Nanobody changes at a sea hare globin surface

A serine near the end of a helix stands out at this site, with residues from all three of a nanobody's binding loops gathered around it. It belongs to our target, a globin from the sea hares (Aplysiidae). Every structure here is predicted, and every shift in binding is computed from those structures rather than measured.

The target sequence: MSLSAAEADLAGKSWAPVFANKDANGDAFLVALFEKFPDSANFFADFKGKSVADIKASPKLRDVSSRIFTRLNEFVNNAADAGKMSAMLSQFAKEHVGFGVGSAQFENVRSMFPGFVASVAAPPAGADAAWTKLFGLIIDALKAAGK

The starting nanobody: EVQLLESGGGEVQPGGSLRLSCAASGFAFDVYAMSWYRQAPGKQREWVSTILIDGSTHYAESVKGRFTISRDNAKNTLYLQMSSLRAEDTAVYYCAKVNFARIYPSTDAVDYWGQGTLVTVKP

Backbone model:
């Protein structure tokens, strides 16, 4: 279960400028996510019950966004390696089952992440489909783990 | 509540210049790409320009070299500097907050529209 070499290349090329400024872009993505899907903030102990304005001002935003973007960078860097992706997806699903976080939350992320990447810097054509497939693998792994 | 309030429209002679502004509120302005669209009488709304989060700018071929999009994130304001205006630039110009579900040249890429500001280029 992995992206093709062509798909991984498109995801990687579109990702490179986003990750080059991961601190600012990670913070921006989380703020936009919480504006569009406010219930998503409640899955983070640091953000539960806080307004988007308070989250944007919080020093904890960077801690959370950095962990998320660093983990996503690992997926992107290994996206065409079926063995590594299988292991990474299995571990990712195990980690999230314990938090009550399931596939629905990642469907929300999938719905906006390709557009977010395109909003940071113009991506190569086809990058949106590559991202949709990558998040599809994550969602499928969560569903296989019973979420 | 999201609000986008355009200003700066008016009448201008051919070859003239105008600067449009869009005051944004009700959302975290700096985390979104922002666009200008326009709608001429009897025509569909068409994409004019987009400024991305990284500051890069993109233009419809019909306005390239004549229009400049910019933004001031501290003031939550989007701008469109228009020069070398032509009769075919006559339209209502709309500020647009881009959503992340679609590619920005399409009108389906827009979450919220402003009220519009009319630009009239005299014959």
């Amino acid at each position: 279960m992995s992206l093709s070499a062509a798909e991984a290349d498109l995801a990687g090329k579109s990702w490179a400028p986003v990750f080059a400024n991961k601190d600012a872009n990670g913070d921006a993505f989380l703020v936009a996510l919480f504006e569009k899907f406010p219930d998503s903030a409640n899955f983070f102990a640091d953000f539960k019950g806080k307004s988007v304005a308070d989250i944007k001002a919080s020093p904890k935003l960077r801690d959370v966004s950095s962990r998320i973007f660093t983990r996503l960078n690992e997926f992107v860097n290994n996206a065409a390696d079926a063995g590594k992706m299988s292991a990474m997806l299995s571990q990712f699903a195990k980690e999230h089952v314990g938090f009550g976080v399931g596939s629905a939350q990642f469907e929300n992320v999938r719905s906006m992440f390709p557009g977010f990447v395109a909003s940071v810097a113009a991506p190569p054509a086809g990058a949106d489909a590559a991202w949709t497939k990558l998040f599809g693998l994550i969602i499928d792994a969560l569903k296989a783990a019973g979420k | 509540e999201v609000q986008l309030l355009e200003s700066g429209g008016g009448e201008v002679q051919p070859g003239g210049s105008l600067r449009l502004s869009c005051a944004a509120s009700g959302f975290a302005f700096d985390v979104y790409a922002m666009s200008w669209y326009r709608q001429a009488p009897g025509k569909q709304r068409e994409w004019v320009s987009t400024i991305l989060i990284d500051g890069s700018t993109h233009y419809a071929e019909s306005v390239k070299g004549r229009f400049t999009i910019s933004r001031d994130n501290a003031k939550n304001t989007l701008y469109l500097q228009m020069s070398s205006l032509r009769a075919e630039d006559t339209a209502v110009y709309y500020c647009a907050k881009v959503n992340f579900a679609r590619i920005y040249p399409s009108t389906d890429a827009v979450d919220y529209w402003g009220q519009g500001t009319l630009v009239t280029v005299k014959p």

We number each chain sequentially, without an antibody scheme. Each step changes the template, meaning the best design so far.

We begin in CDR2 with I53W. The binder's Ile53 rests against target Phe116, Ser119 and Val120, and shares a backbone hydrogen bond with that serine. Predicted affinity decreases sharply. The variant cannot be placed reliably, but tryptophan is probably too large for this spot.

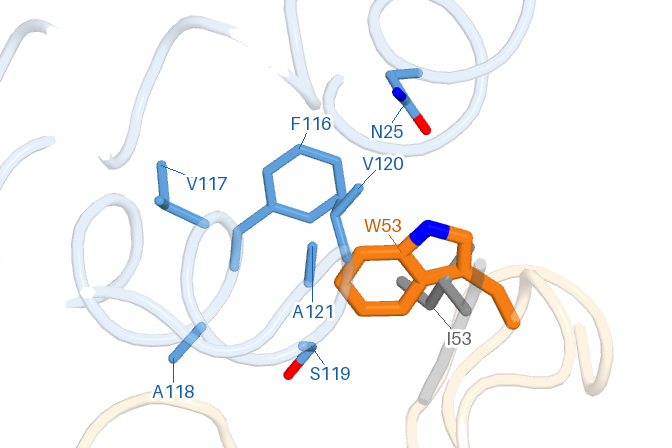
I53W, with the variant laid onto the earlier design's pose, shows the old side chain in gray, the new in orange and target residues, including Phe116, Ser119 and Val120, in blue. The close-ups each come from a single predicted structure, whose polar contacts are dashed; the text counts only contacts that most of the models share.

F27N changes a CDR1 phenylalanine that only grazes target Glu35. It ranks far worse, and its binding geometry is uncertain. So faint a contact hardly explains the loss; perhaps the ring supports the loop's shape.

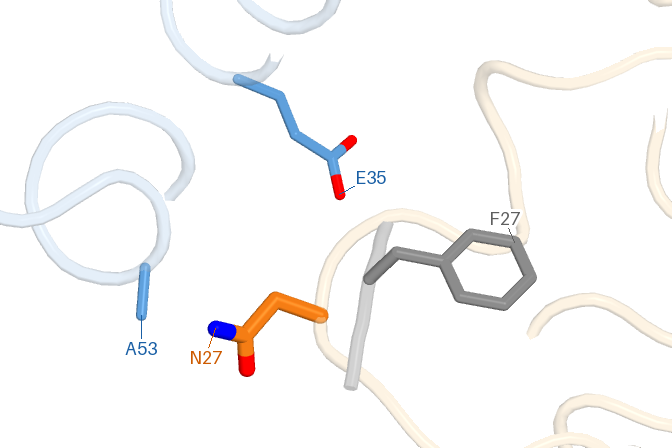
F27N is shown with target Glu35 and Ala53.

Also in CDR1, Y32F removes the hydroxyl from a tyrosine that lies against target Ala32 and hydrogen-bonds to Glu35. The result is a large predicted loss, with no dependable structure. Since the ring survives, the missing hydrogen bond is the likely cause.

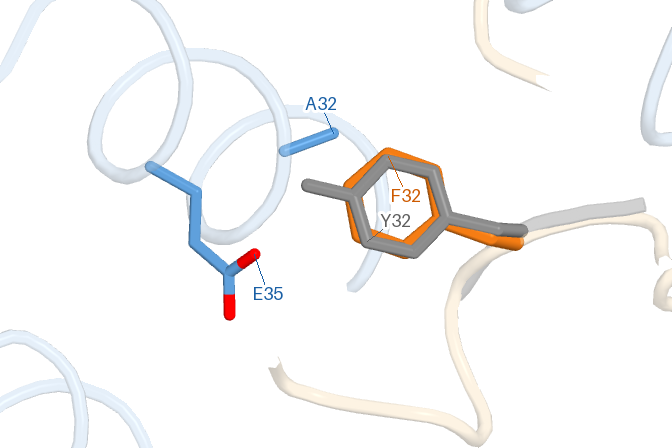
Y32F appears beside target Ala32 and Glu35.

V31W enlarges the binder's Val31, a CDR1 residue nestled against the target's Ala28, Val31 and Ala32. It scores far below the template. Its contacts are unresolved, though an indole plausibly cannot fit so close to the helix.

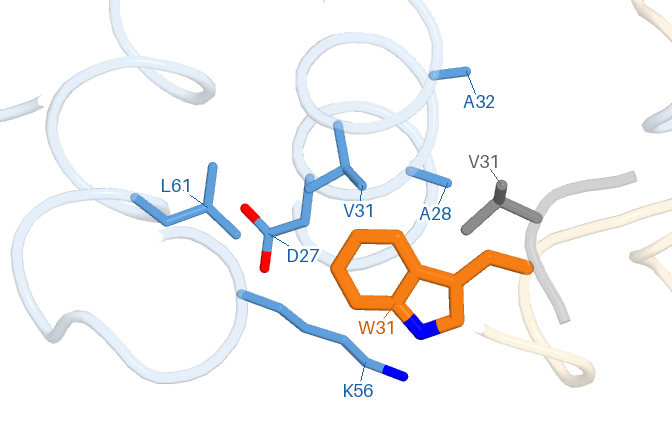
V31W is drawn with target Ala28, Val31 and Ala32.

Y32D replaces the tyrosine that meets target Ala32 and Glu35 with a short acid. Predicted affinity falls steeply, and no trustworthy placement emerges. Aspartate presumably loses the same hydrogen bond as phenylalanine, and may also repel the glutamate.

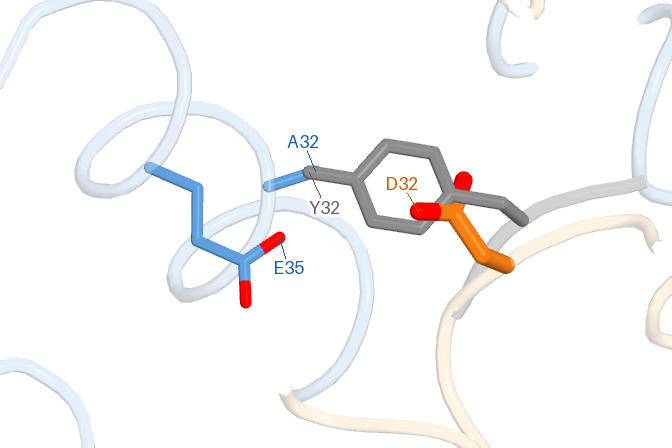
Y32D is shown near target Ala32 and Glu35.

Back in CDR2, L52H changes a leucine that leans on target Ser119 and Ala121. This variant ranks worse. We have no firm view of its interface, but a flat, polar ring may cover these small residues less well than leucine does.

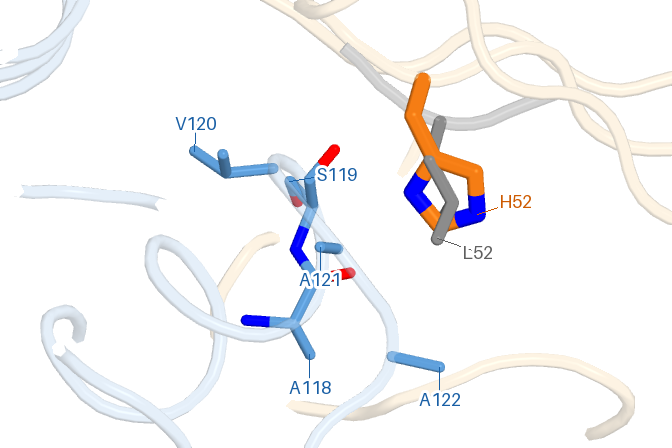
L52H appears with target Ala118 through Ala122.

In CDR3, N99T changes an asparagine with no lasting target contact. Predicted affinity increases, and this becomes the template. Thr99 just brushes target Gly115 and Ser119, while the binder's Ala101 gains contact with Ser119. Its neighbour Phe100 gives up target Ala32 and Phe116, along with a backbone hydrogen bond to Gly115. That trade does not obviously explain the gain; the branched threonine may favor a different loop shape.

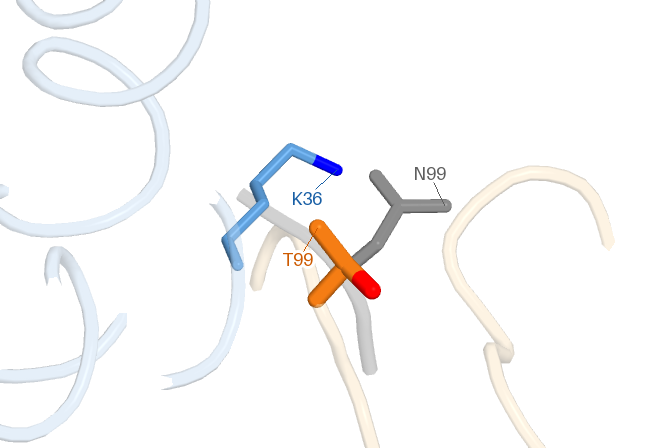
N99T is drawn with target Lys36.

I53L moves a methyl branch on the residue that, in this template, touches target Ser119 and Val120. It scores above the template, so we carry it forward. Leucine keeps both partners and the backbone bond to Ser119. With the contacts unchanged, we can only infer a more comfortable fit, achieved without tryptophan's bulk.

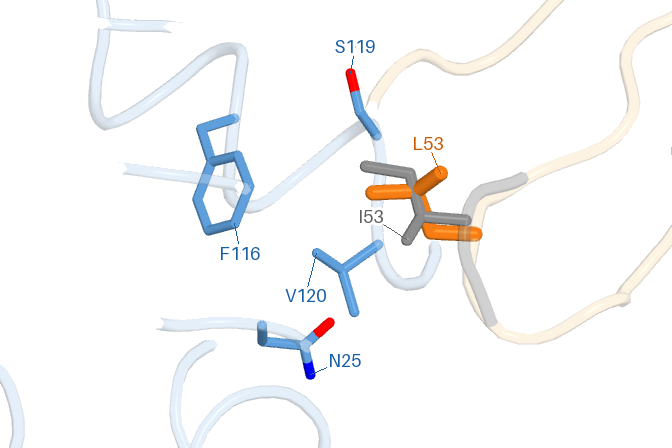
I53L is shown among target Phe116, Ser119 and Val120.

I103V shortens a CDR3 isoleucine that skims target Ala118. The change is predicted to be neutral, and isoleucine stays. Valine makes no persistent contact, suggesting that the original touch contributes little.

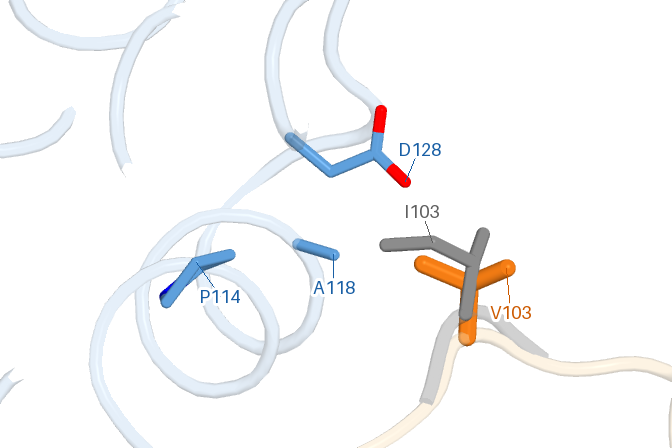
I103V appears with target Pro114, Ala118 and Asp128.

V31L adds one carbon to the binder valine facing target Ala28, Val31 and Ala32. A large predicted loss follows. Leucine still reaches the first two but loses Ala32. Taken with the tryptophan result, this suggests that the helix leaves room for only a compact side chain.

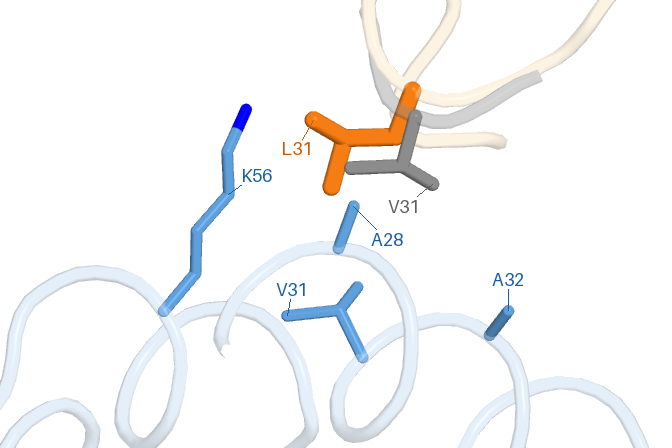
V31L is drawn against target Ala28, Val31 and Ala32.

L52W replaces the leucine that now spans target Ser119, Ala121 and Ala122. It ranks far worse, and where it would sit is unclear. As with histidine, a rigid aromatic ring seems to suit this surface less well than an aliphatic chain.

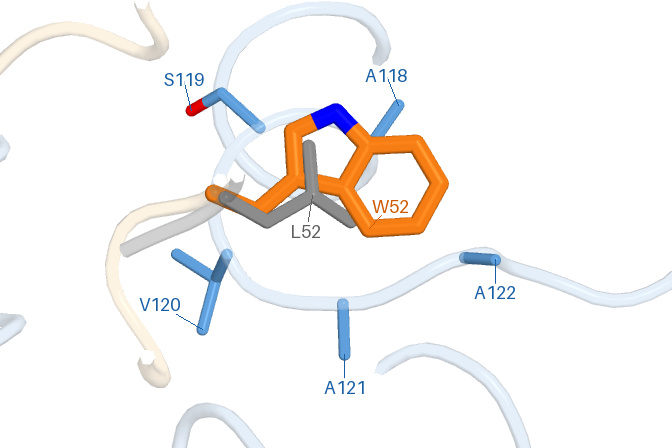
L52W is shown beside target Ser119, Ala121 and Ala122.

D54W changes a CDR2 aspartate that contacts target Val120 and Ala121, its backbone hydrogen-bonded to that of Val120. The change is predicted to be strongly deleterious. Tryptophan lies instead against target Ala24 and Asn25, hydrogen-bonding to the latter, and the binder's Leu53 loses Val120. The new contacts apparently come at the price of pulling CDR2 away from the helix end.

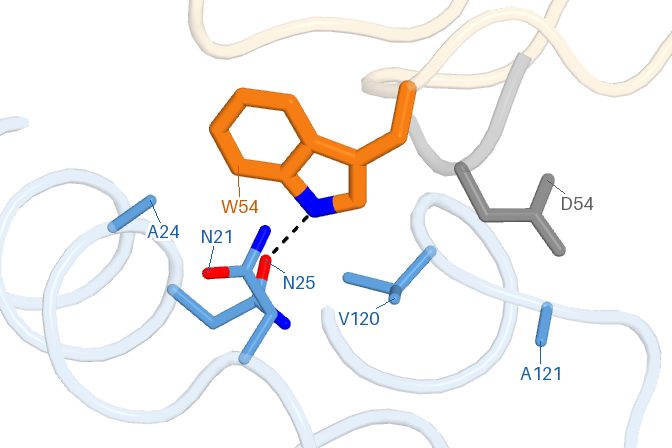
D54W appears with target Ala24, Asn25, Val120 and Ala121.

Y104L changes a CDR3 tyrosine that has no regular partner on the target. Predicted affinity is essentially unchanged, and we keep tyrosine. Leucine finds no partner either, so this position probably lies outside the working interface.

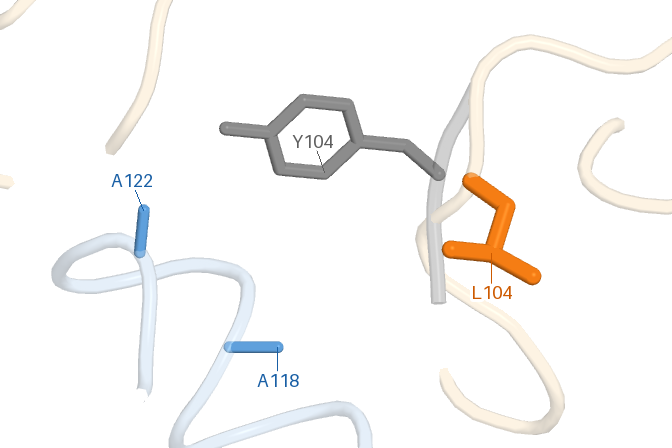
Y104L is drawn with target Ala118 and Ala122.

A101P changes a CDR3 alanine that, in the current template, lightly touches target Ser111 and Gly115. We get a predicted gain, and proline joins the template. It settles against target Ala118 and Ser119, while the binder's Phe100 exchanges target Met112 for Pro114, Ala118 and Asp128. Proline restricts the backbone and adds nonpolar surface, and either effect could help seat the loop.

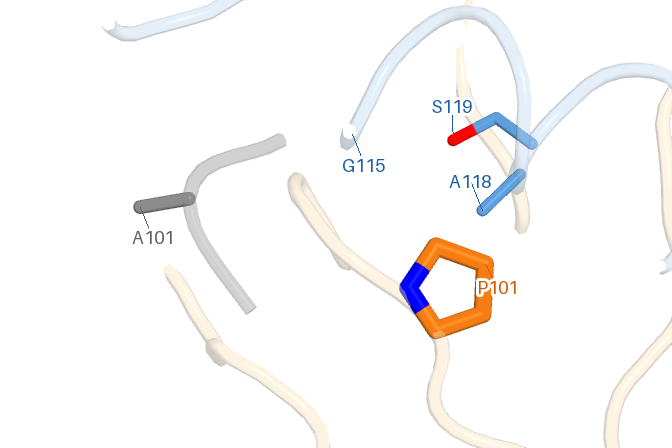
A101P is shown with target Gly115, Ala118 and Ser119, the old binder laid onto the new pose.

D54F puts a phenyl ring in place of the aspartate at target Val120 and Ala121. It scores far below the template. Like tryptophan, phenylalanine moves to target Ala24 and Asn25 and forfeits the backbone bond. The binder's Leu52, Leu53 and Phe100 also lose target Ala122, Val120 and Ala118, respectively, so bulk here seems to disturb both CDR2 and CDR3.

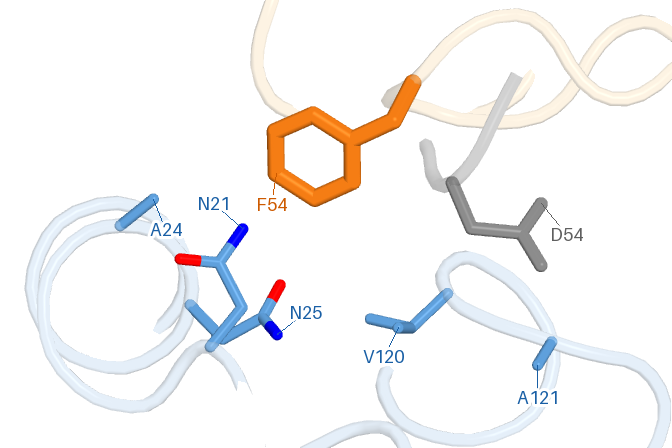
D54F appears among target Ala24, Asn25, Val120 and Ala121.

D54T swaps that same aspartate, with its hold on target Val120 and Ala121, for a small, uncharged residue. Predicted affinity decreases, though less than with the rings, and aspartate stays. Threonine touches Val120 and hydrogen-bonds to its backbone, and the binder's Leu52 also reaches Val120. However, the backbone-to-backbone bond and position 54's contact with Ala121 disappear. All three replacements share those losses, which may be why all rank worse.

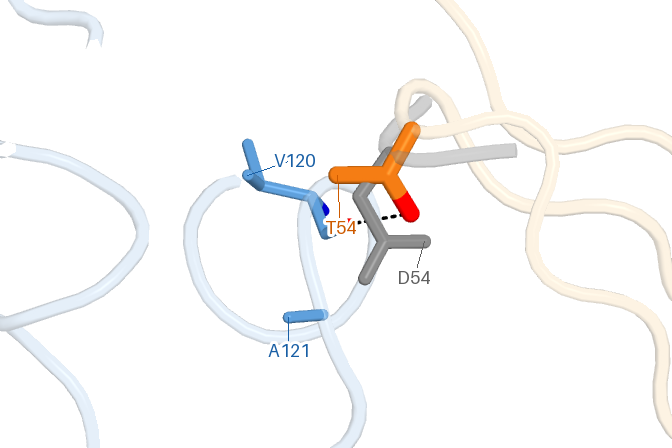
D54T is drawn beside target Val120 and Ala121.

The best design overall combines N99T, I53L and A101P. It ranks far better than the start, and its interface is predicted with confidence.

Its sequence: EVQLLESGGGEVQPGGSLRLSCAASGFAFDVYAMSWYRQAPGKQREWVSTILLDGSTHYAESVKGRFTISRDNAKNTLYLQMSSLRAEDTAVYYCAKVTFPRIYPSTDAVDYWGQGTLVTVKP

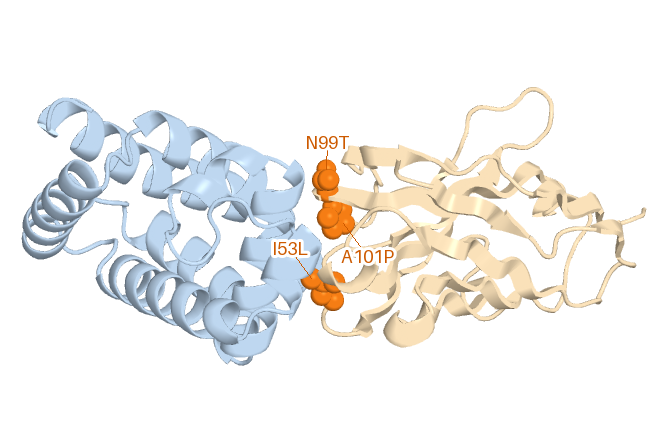
The whole final complex shows the target in pale blue, the binder in pale orange and the side chains changed by N99T, I53L and A101P as orange spheres.

So what does this globin want from a binder? In CDR1, the predictions favor a compact valine at 31 and a tyrosine at 32 that can hydrogen-bond to target Glu35, with Phe27 retained, possibly as loop support. In CDR2, they favor leucines at 52 and 53 around target Ser119, and aspartate at 54, preserving the backbone bonds to target Ser119 and Val120.

In CDR3, they favor threonine at 99 and proline at 101, with Phe100 lying across target Pro114, Gly115, Ala118 and Asp128, while positions 103 and 104 tolerate the changes tried. Modelled salt bridges join binder Asp30 to target Lys56 and binder Arg102 to target Asp128, though no step tests them. The predictions warn against enlarging position 31, losing the tyrosine hydroxyl at 32, or putting aromatic rings at 52, 53 or 54, where modest side chains appear to let the two backbones meet.